Engineer: The nanobody covers a largely hydrophobic surface of strands and loops, edged by short helices, on the flagellar assembly factor FliW.

The target sequence is MNAFSQAVYSEEPSILVGMANSSSMTGDADLVTVESRFGVFEFDRNLCITMPKGLLGFSDYRDFGITAIPNEKLAPLLLLQSIETAELTFVVRPYDASMKLIEEQDIAAAFDTLSIDPKGGATLLLTTFHRTPEGLKQSVNLRAPLLIDSASRQAWQHIFRNDRYDVRHML

The starting binder is QVQLQESGGGLVQPGGSLRLSCAASGSISSINSAGWYRQAPGKQREPVAISLIDDFTIYAEPVKGRFTISRDNAQNKVYLQMNSLKPEDTAVYYCWLLDSSTWDVSWGQGTQVTVSS

This is the structural model for those sequences.
Amino acid sequence: MNAFSQAVYSEEPSILVGMANSSSMTGDADLVTVESRFGVFEFDRNLCITMPKGLLGFSDYRDFGITAIPNEKLAPLLLLQSIETAELTFVVRPYDASMKLIEEQDIAAAFDTLSIDPKGGATLLLTTFHRTPEGLKQSVNLRAPLLIDSASRQAWQHIFRNDRYDVRHML
Amino acid sequence: QVQLQESGGGLVQPGGSLRLSCAASGSISSINSAGWYRQAPGKQREPVAISLIDDFTIYAEPVKGRFTISRDNAQNKVYLQMNSLKPEDTAVYYCWLLDSSTWDVSWGQGTQVTVSS
């Protein structure tokens, strides 16, 4: 399975989070309101991230906001929301090397390849929900994490070339 | 096991400031991400601020420019500086954190913030 198939596959978030708040645009801030199927979100364009190469399968969409999900039972999950089209939303989970799902040297090499200072780098995993008879289960894509450079507010979906990392690692 | 305890809440007049602290104790290795949620009476608990890393923070729109999340990773503490407080900020504030050695989130017991003249 390649990362391209996983990026397209991950387009189908399996959980809905309701948010009843409406936002109005006021003043001279550079705000964008997105009415997604997960709720209405307002993003400041200056605080959004830019993905210069987009996500695999969605390379035409480069600007994304990151927002919390208003359901506390879903912490620490976040939404990665396109500010260019309301229909493109991903669920992501923070990752740290001490969670030991991806080798530390592989993350470090990816940061180095992308010129991301590790002290300012963040790693997010695309997360998919699976409805089962036992309830909702989660999987994460270990093969193609999102790597964020906080200094430039840019991010990349980095694809590991070896076979050890699953695109659908069940939690 | 990780336990979180919030402090620094209280009664303050509109326009005032408070600084909330959240202390982690127990078997914590390090903080991956952390944040604050709040719950006003009769409402759902809602996100306020999230710190993915020290330099990458996310704020709910009503608090942008007024609240600042920060943390002291060496002491396993998370802070929320709250300026220009408004009556609509009245809520119980809960901290949470993701311990780097687990996939589970820990929540505090909450601290009351009341903004009233």

Analyst: Structures and outcomes alike are computed rather than measured, with each effect drawn from a comparison of predicted interfaces. Numbering is sequential along each chain, not by an antibody scheme.

Engineer: Each trial mutates the parent sequence, meaning the best binder so far. What does N32W do in CDR1?

Analyst: It ranks lower. Asparagine touches target M99, while tryptophan lies against D96. Binder Y37 also loses its hydrogen bond to the target's I69 backbone, so the bulky ring may shift the fit.

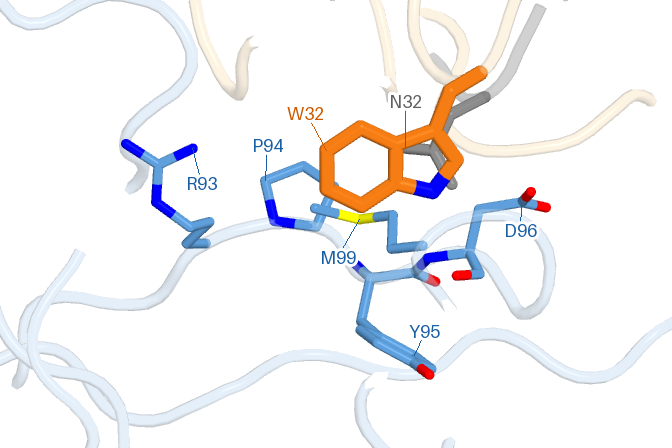
N32W near target D96 and M99, with the old side chain gray, the new one orange and target residues blue. Each close-up shows one of several predicted models, with close polar atoms joined by dashes; the description keeps to bonds found in a majority of the models.

Engineer: And L52P with I58S, in CDR2?

Analyst: The pair ranks lower, and the pose changes. Position 52 leaves target L78 and P94 for A68 and P70, while 58 trades hydrophobic contact with target I66 for a hydrogen bond to E72.

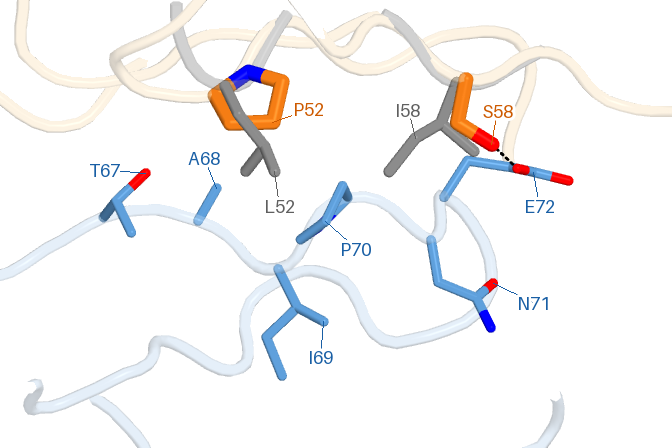
L52P and I58S near target A68, P70 and E72, with the old binder laid onto the new pose.

Engineer: What about N32F with S100V in CDR3?

Analyst: That ranks far lower, with no reliable placement of the binder. In the parent sequence, N32 touches target M99 and S100 grazes D96, S98 and M99. Either hydrophobic replacement could be responsible.

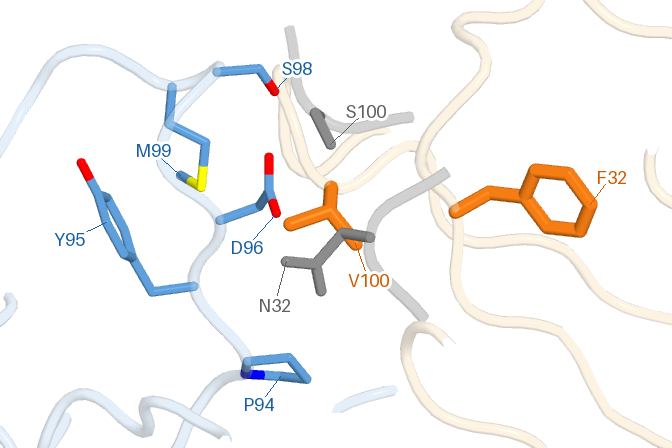
N32F and S100V near target D96, S98 and M99.

Engineer: How does L52T fare?

Analyst: It ranks far lower, and the docking becomes uncertain. Leucine rests on target L78 and P94, a nonpolar patch that shorter, polar threonine probably covers poorly.

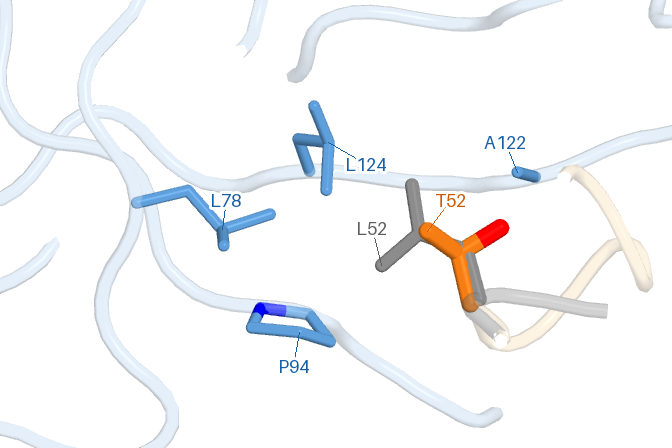
L52T near target L78 and P94, with the variant laid onto the earlier pose.

Engineer: And L98T in CDR3?

Analyst: This trial ranks lower. Leucine reaches target P76 and M99, whereas threonine only brushes P76, and binder W103 loses target Y95. The shorter reach may be the cost.

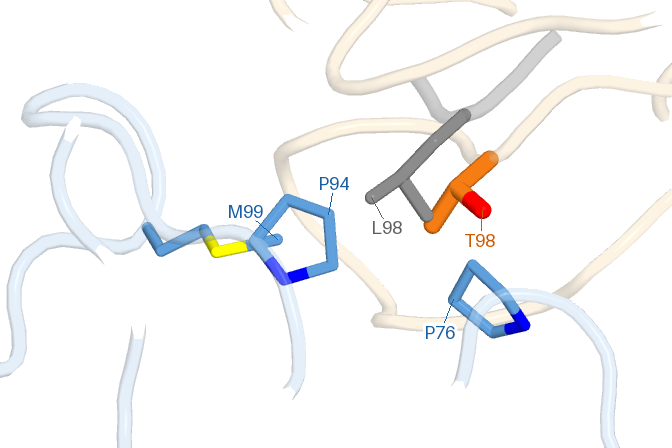
L98T near target P76 and M99.

Engineer: What happens with S101I, in the same loop?

Analyst: It ranks far lower. Isoleucine presses against target S98, which serine scarcely reaches, and binder E61 is no longer near the like charge of target E42. These seemingly helpful changes don't explain the drop.

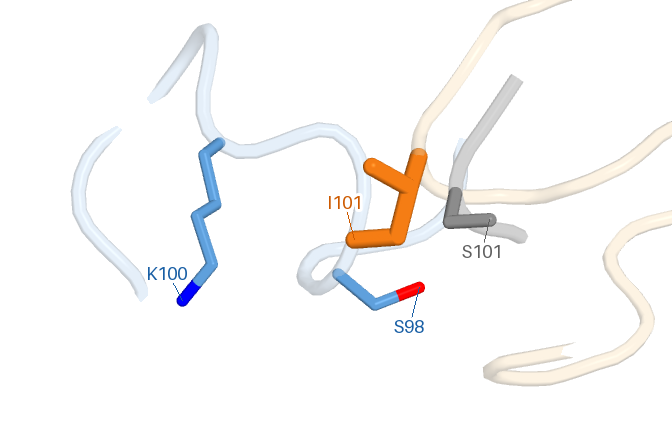
S101I near target S98 and K100.

Engineer: And D55R in CDR2?

Analyst: It ranks higher and joins the parent sequence. Aspartate only skims target S150, while arginine lies along target K119 through A122 and hydrogen-bonds to the K119 and G121 backbones. Its length and hydrogen-bond donors plausibly suit the carbonyls there.

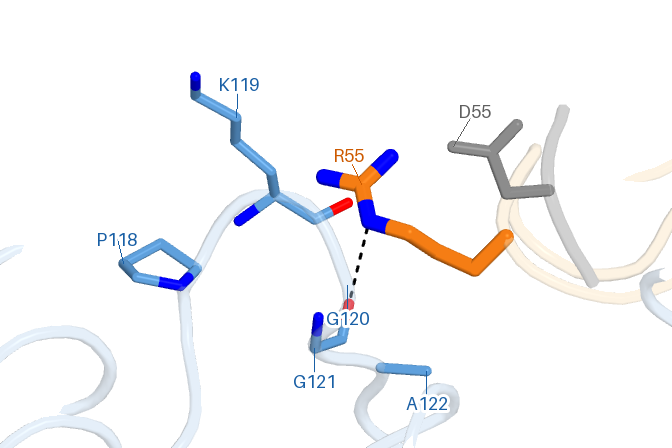
D55R near target K119, G121 and A122, with the old binder laid onto the new pose.

Engineer: What do N32H and Y59F do together?

Analyst: They rank far lower, leaving no dependable pose. The parent's N32 now hydrogen-bonds to target D96 and touches M99, while Y59 in CDR2 meets target A20. Disturbing that bond may matter, but neither mutation is isolated.

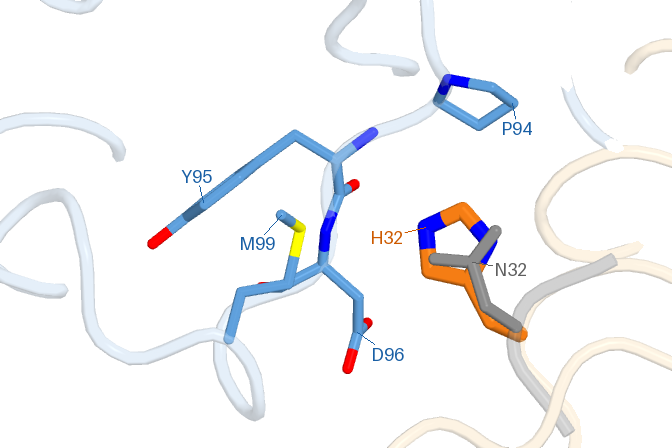
N32H near target D96 and M99.

Engineer: How about L52I?

Analyst: It ranks about the same, so the parent sequence stays. Isoleucine keeps target L78 and P94 but loses L124. Unlike threonine, it seems to preserve enough nonpolar bulk.

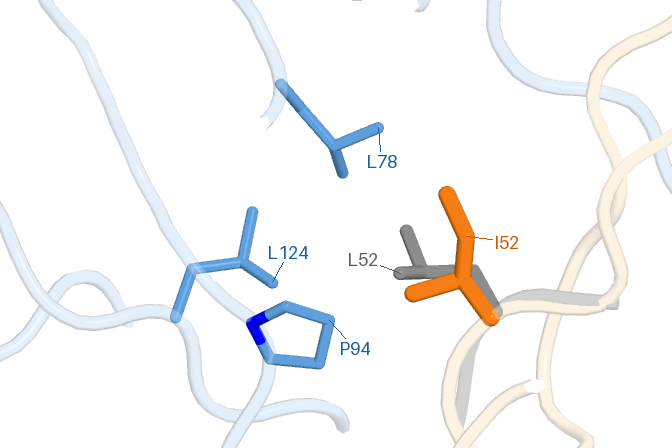
L52I near target L78, P94 and L124.

Engineer: And F56Q with S100H?

Analyst: That combination ranks far lower, and the binder docks differently. F56 in CDR2 sits among target M19, A122, I148 and S150, while glutamine instead hydrogen-bonds to the V40 backbone. Position 100 moves to target L47. Losing an aromatic anchor is a plausible cause, though histidine may contribute.

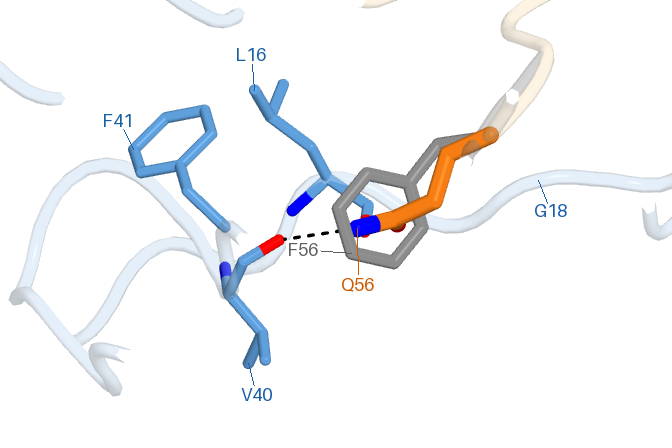
F56Q near target V40 and F41, with the old binder laid onto the new pose.

Engineer: What does S100F do alone?

Analyst: It ranks lower. Phenylalanine makes fuller contact with target S98 and M99 than serine does, but binder N32 loses target M99 and binder L52 loses target L124. The ring may gain its place at the expense of other packing.

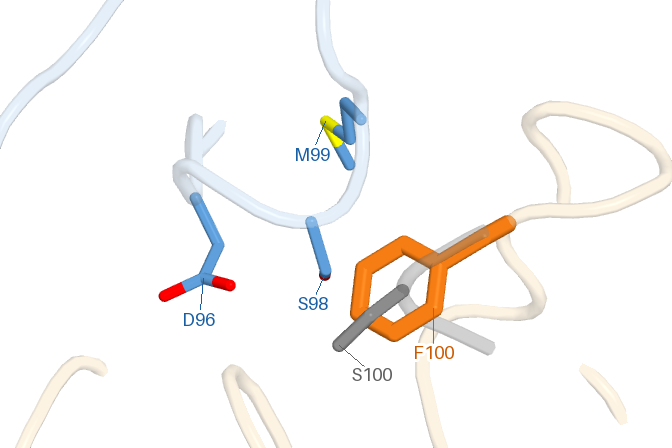
S100F near target D96, S98 and M99.

Engineer: And N32Y?

Analyst: It ranks far lower, with no trustworthy binding arrangement. Every ring tried at 32 appears in a lower-ranking design, suggesting that the space by target D96 and M99 suits a small polar amide.

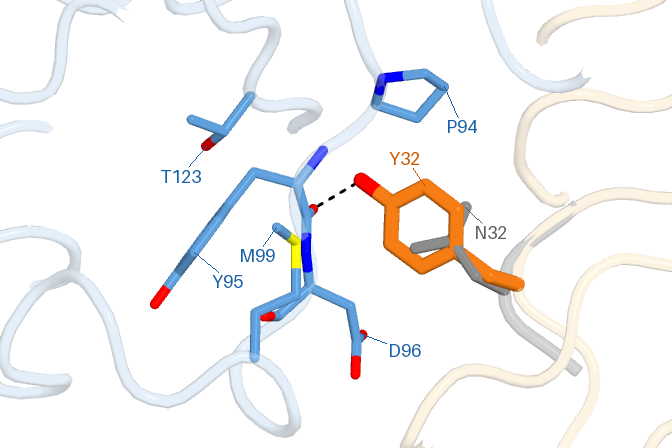
N32Y near target P94, D96 and M99.

Engineer: What if L52I comes with I53T?

Analyst: The pair ranks higher, and both carry forward. Position 52 keeps target L78 and P94, and 53 keeps P94. Binder K64 gains target M25, while binder R55 loses target K119. Since L52I alone changes little, I53T appears to make the difference, perhaps jointly with it, though the contacts don't show why.

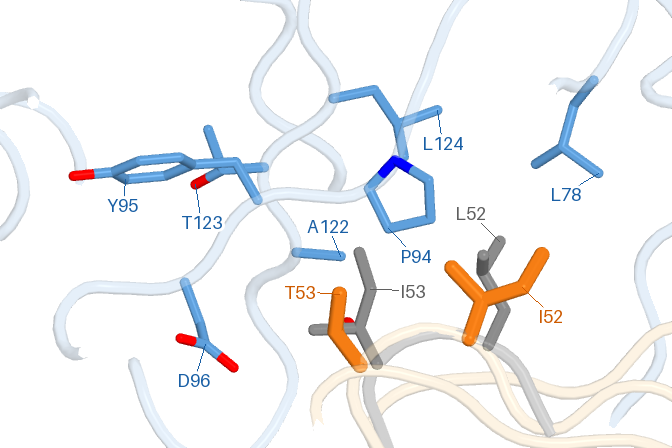
L52I and I53T near target L78, P94 and A122.

Engineer: How do I58V and W103M fare?

Analyst: They rank far lower. Valine gives up target V17 and I66 and hardly reaches M19. In CDR3, methionine retains target M99 and L171 but loses tryptophan's contacts with R93 and L101. Both side chains shrink, so lost packing at either could explain it.

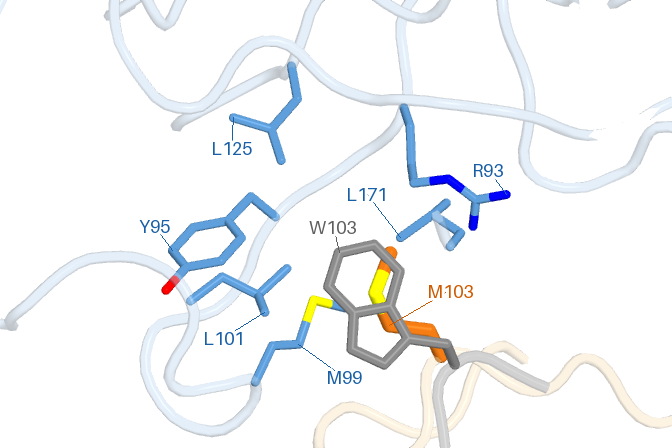
W103M near target R93, M99, L101 and L171.

Engineer: And T57L with L98Q?

Analyst: This design ranks higher and becomes the parent sequence. In CDR2, the backbone hydrogen bond from 57 shifts from target A20 to M19, and leucine leans on A20, replacing threonine's side-chain bond. Q98 keeps target P76 but loses M99. Leucine may suit the nonpolar loop, but the credit cannot be divided.

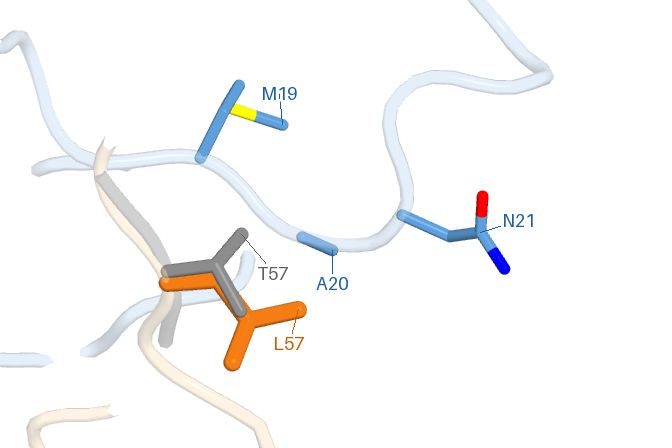
T57L near target M19, A20 and N21.

Engineer: What about I52F with L57M?

Analyst: Together they rank far lower. Phenylalanine adds target L124 to L78 and P94. M57 moves its backbone bond to target A20 and touches S22, while binder F56 loses target I66. Crowding at 52 or a shifted loop pairing could be the cause.

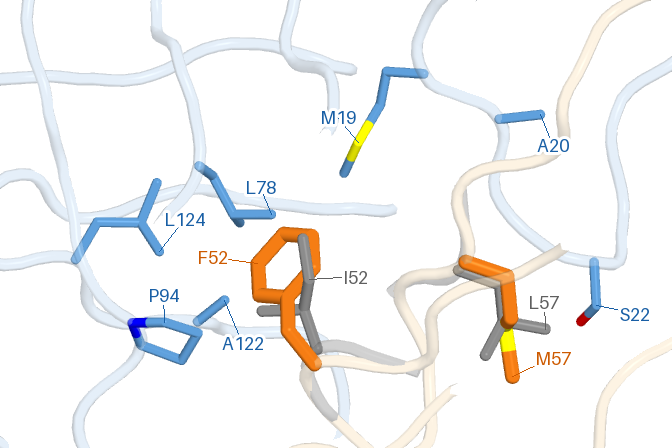
I52F and L57M near target A20, S22, L78, P94 and L124.

Engineer: And A34V in CDR1 with I52L?

Analyst: The result ranks far lower. Position 52 keeps target L78 and P94, neither residue at 34 steadily touches the target, and binder W96 loses target A75. Leucine and isoleucine rank alike at 52 in an earlier parent, so valine may be disturbing the binder internally, though this trial doesn't isolate it.

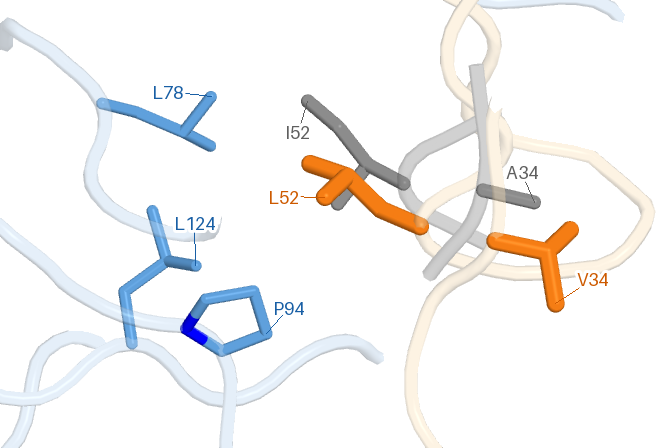
A34V and I52L, shown with target L78, P94 and L124.

Engineer: What does I58L do?

Analyst: It ranks about level and is not kept. Contact moves from target L16 and G18 to M19 and I66, while binder L57 loses its backbone bond to target M19 and its contact with A20. The gains and losses may cancel.

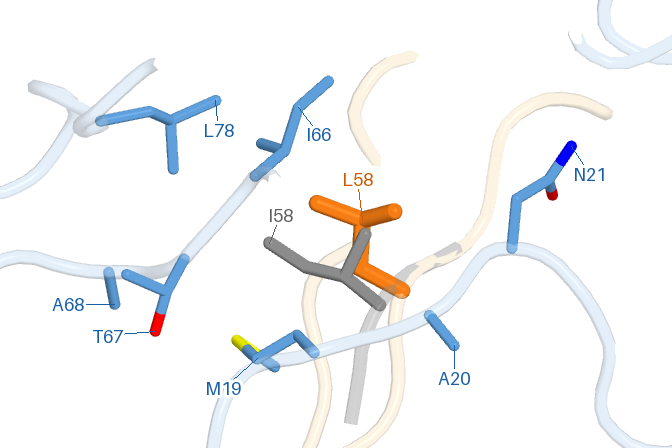
I58L near target M19, A20 and I66.

Engineer: Which design is best overall?

Analyst: The one carrying L52I, I53T, D55R, T57L and L98Q. It ranks far higher than the start, and its interface is confidently predicted.

Its sequence is QVQLQESGGGLVQPGGSLRLSCAASGSISSINSAGWYRQAPGKQREPVAISITDRFLIYAEPVKGRFTISRDNAQNKVYLQMNSLKPEDTAVYYCWLQDSSTWDVSWGQGTQVTVSS

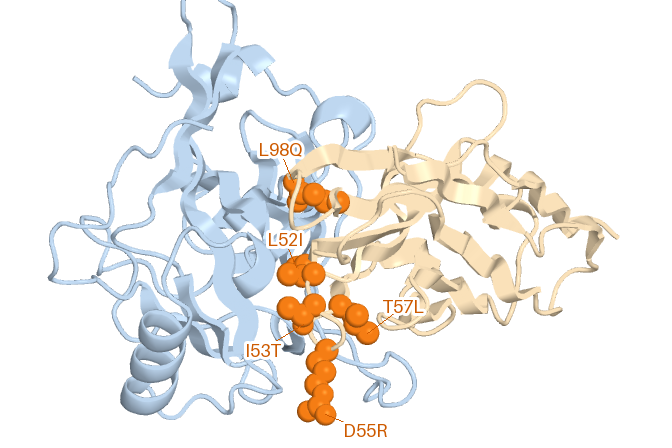
The final complex, with the target pale blue, the binder pale orange and side chains that differ from the start as orange spheres.

Engineer: What does this target want from a binder?

Analyst: The predictions favor hydrophobic coverage by CDR2: leucine or isoleucine at 52 against target L78 and P94, phenylalanine at 56 against target I49, I66 and I148, and isoleucine or leucine at 58. In CDR3, the favored design keeps the broad W103 ring against target R93, M99, L101 and L171, with binder W96 and a side chain as long as leucine or glutamine at 98 covering target P76. Framework Y37, R45 and W107 surround target E72, though no trial tests them.

Around that core, the predictions favor small polar side chains at binder 32, 53, 100 and 101, arginine at 55 beside target K119, and L57 pairing with the target's M19 backbone. They disfavor rings at 32, bulky hydrophobes at 100 or 101, and threonine at 52 or 98. Proline or phenylalanine at 52, valine at 34, and smaller residues at 56, 58 or 103 also look risky, though that evidence comes only from paired mutations.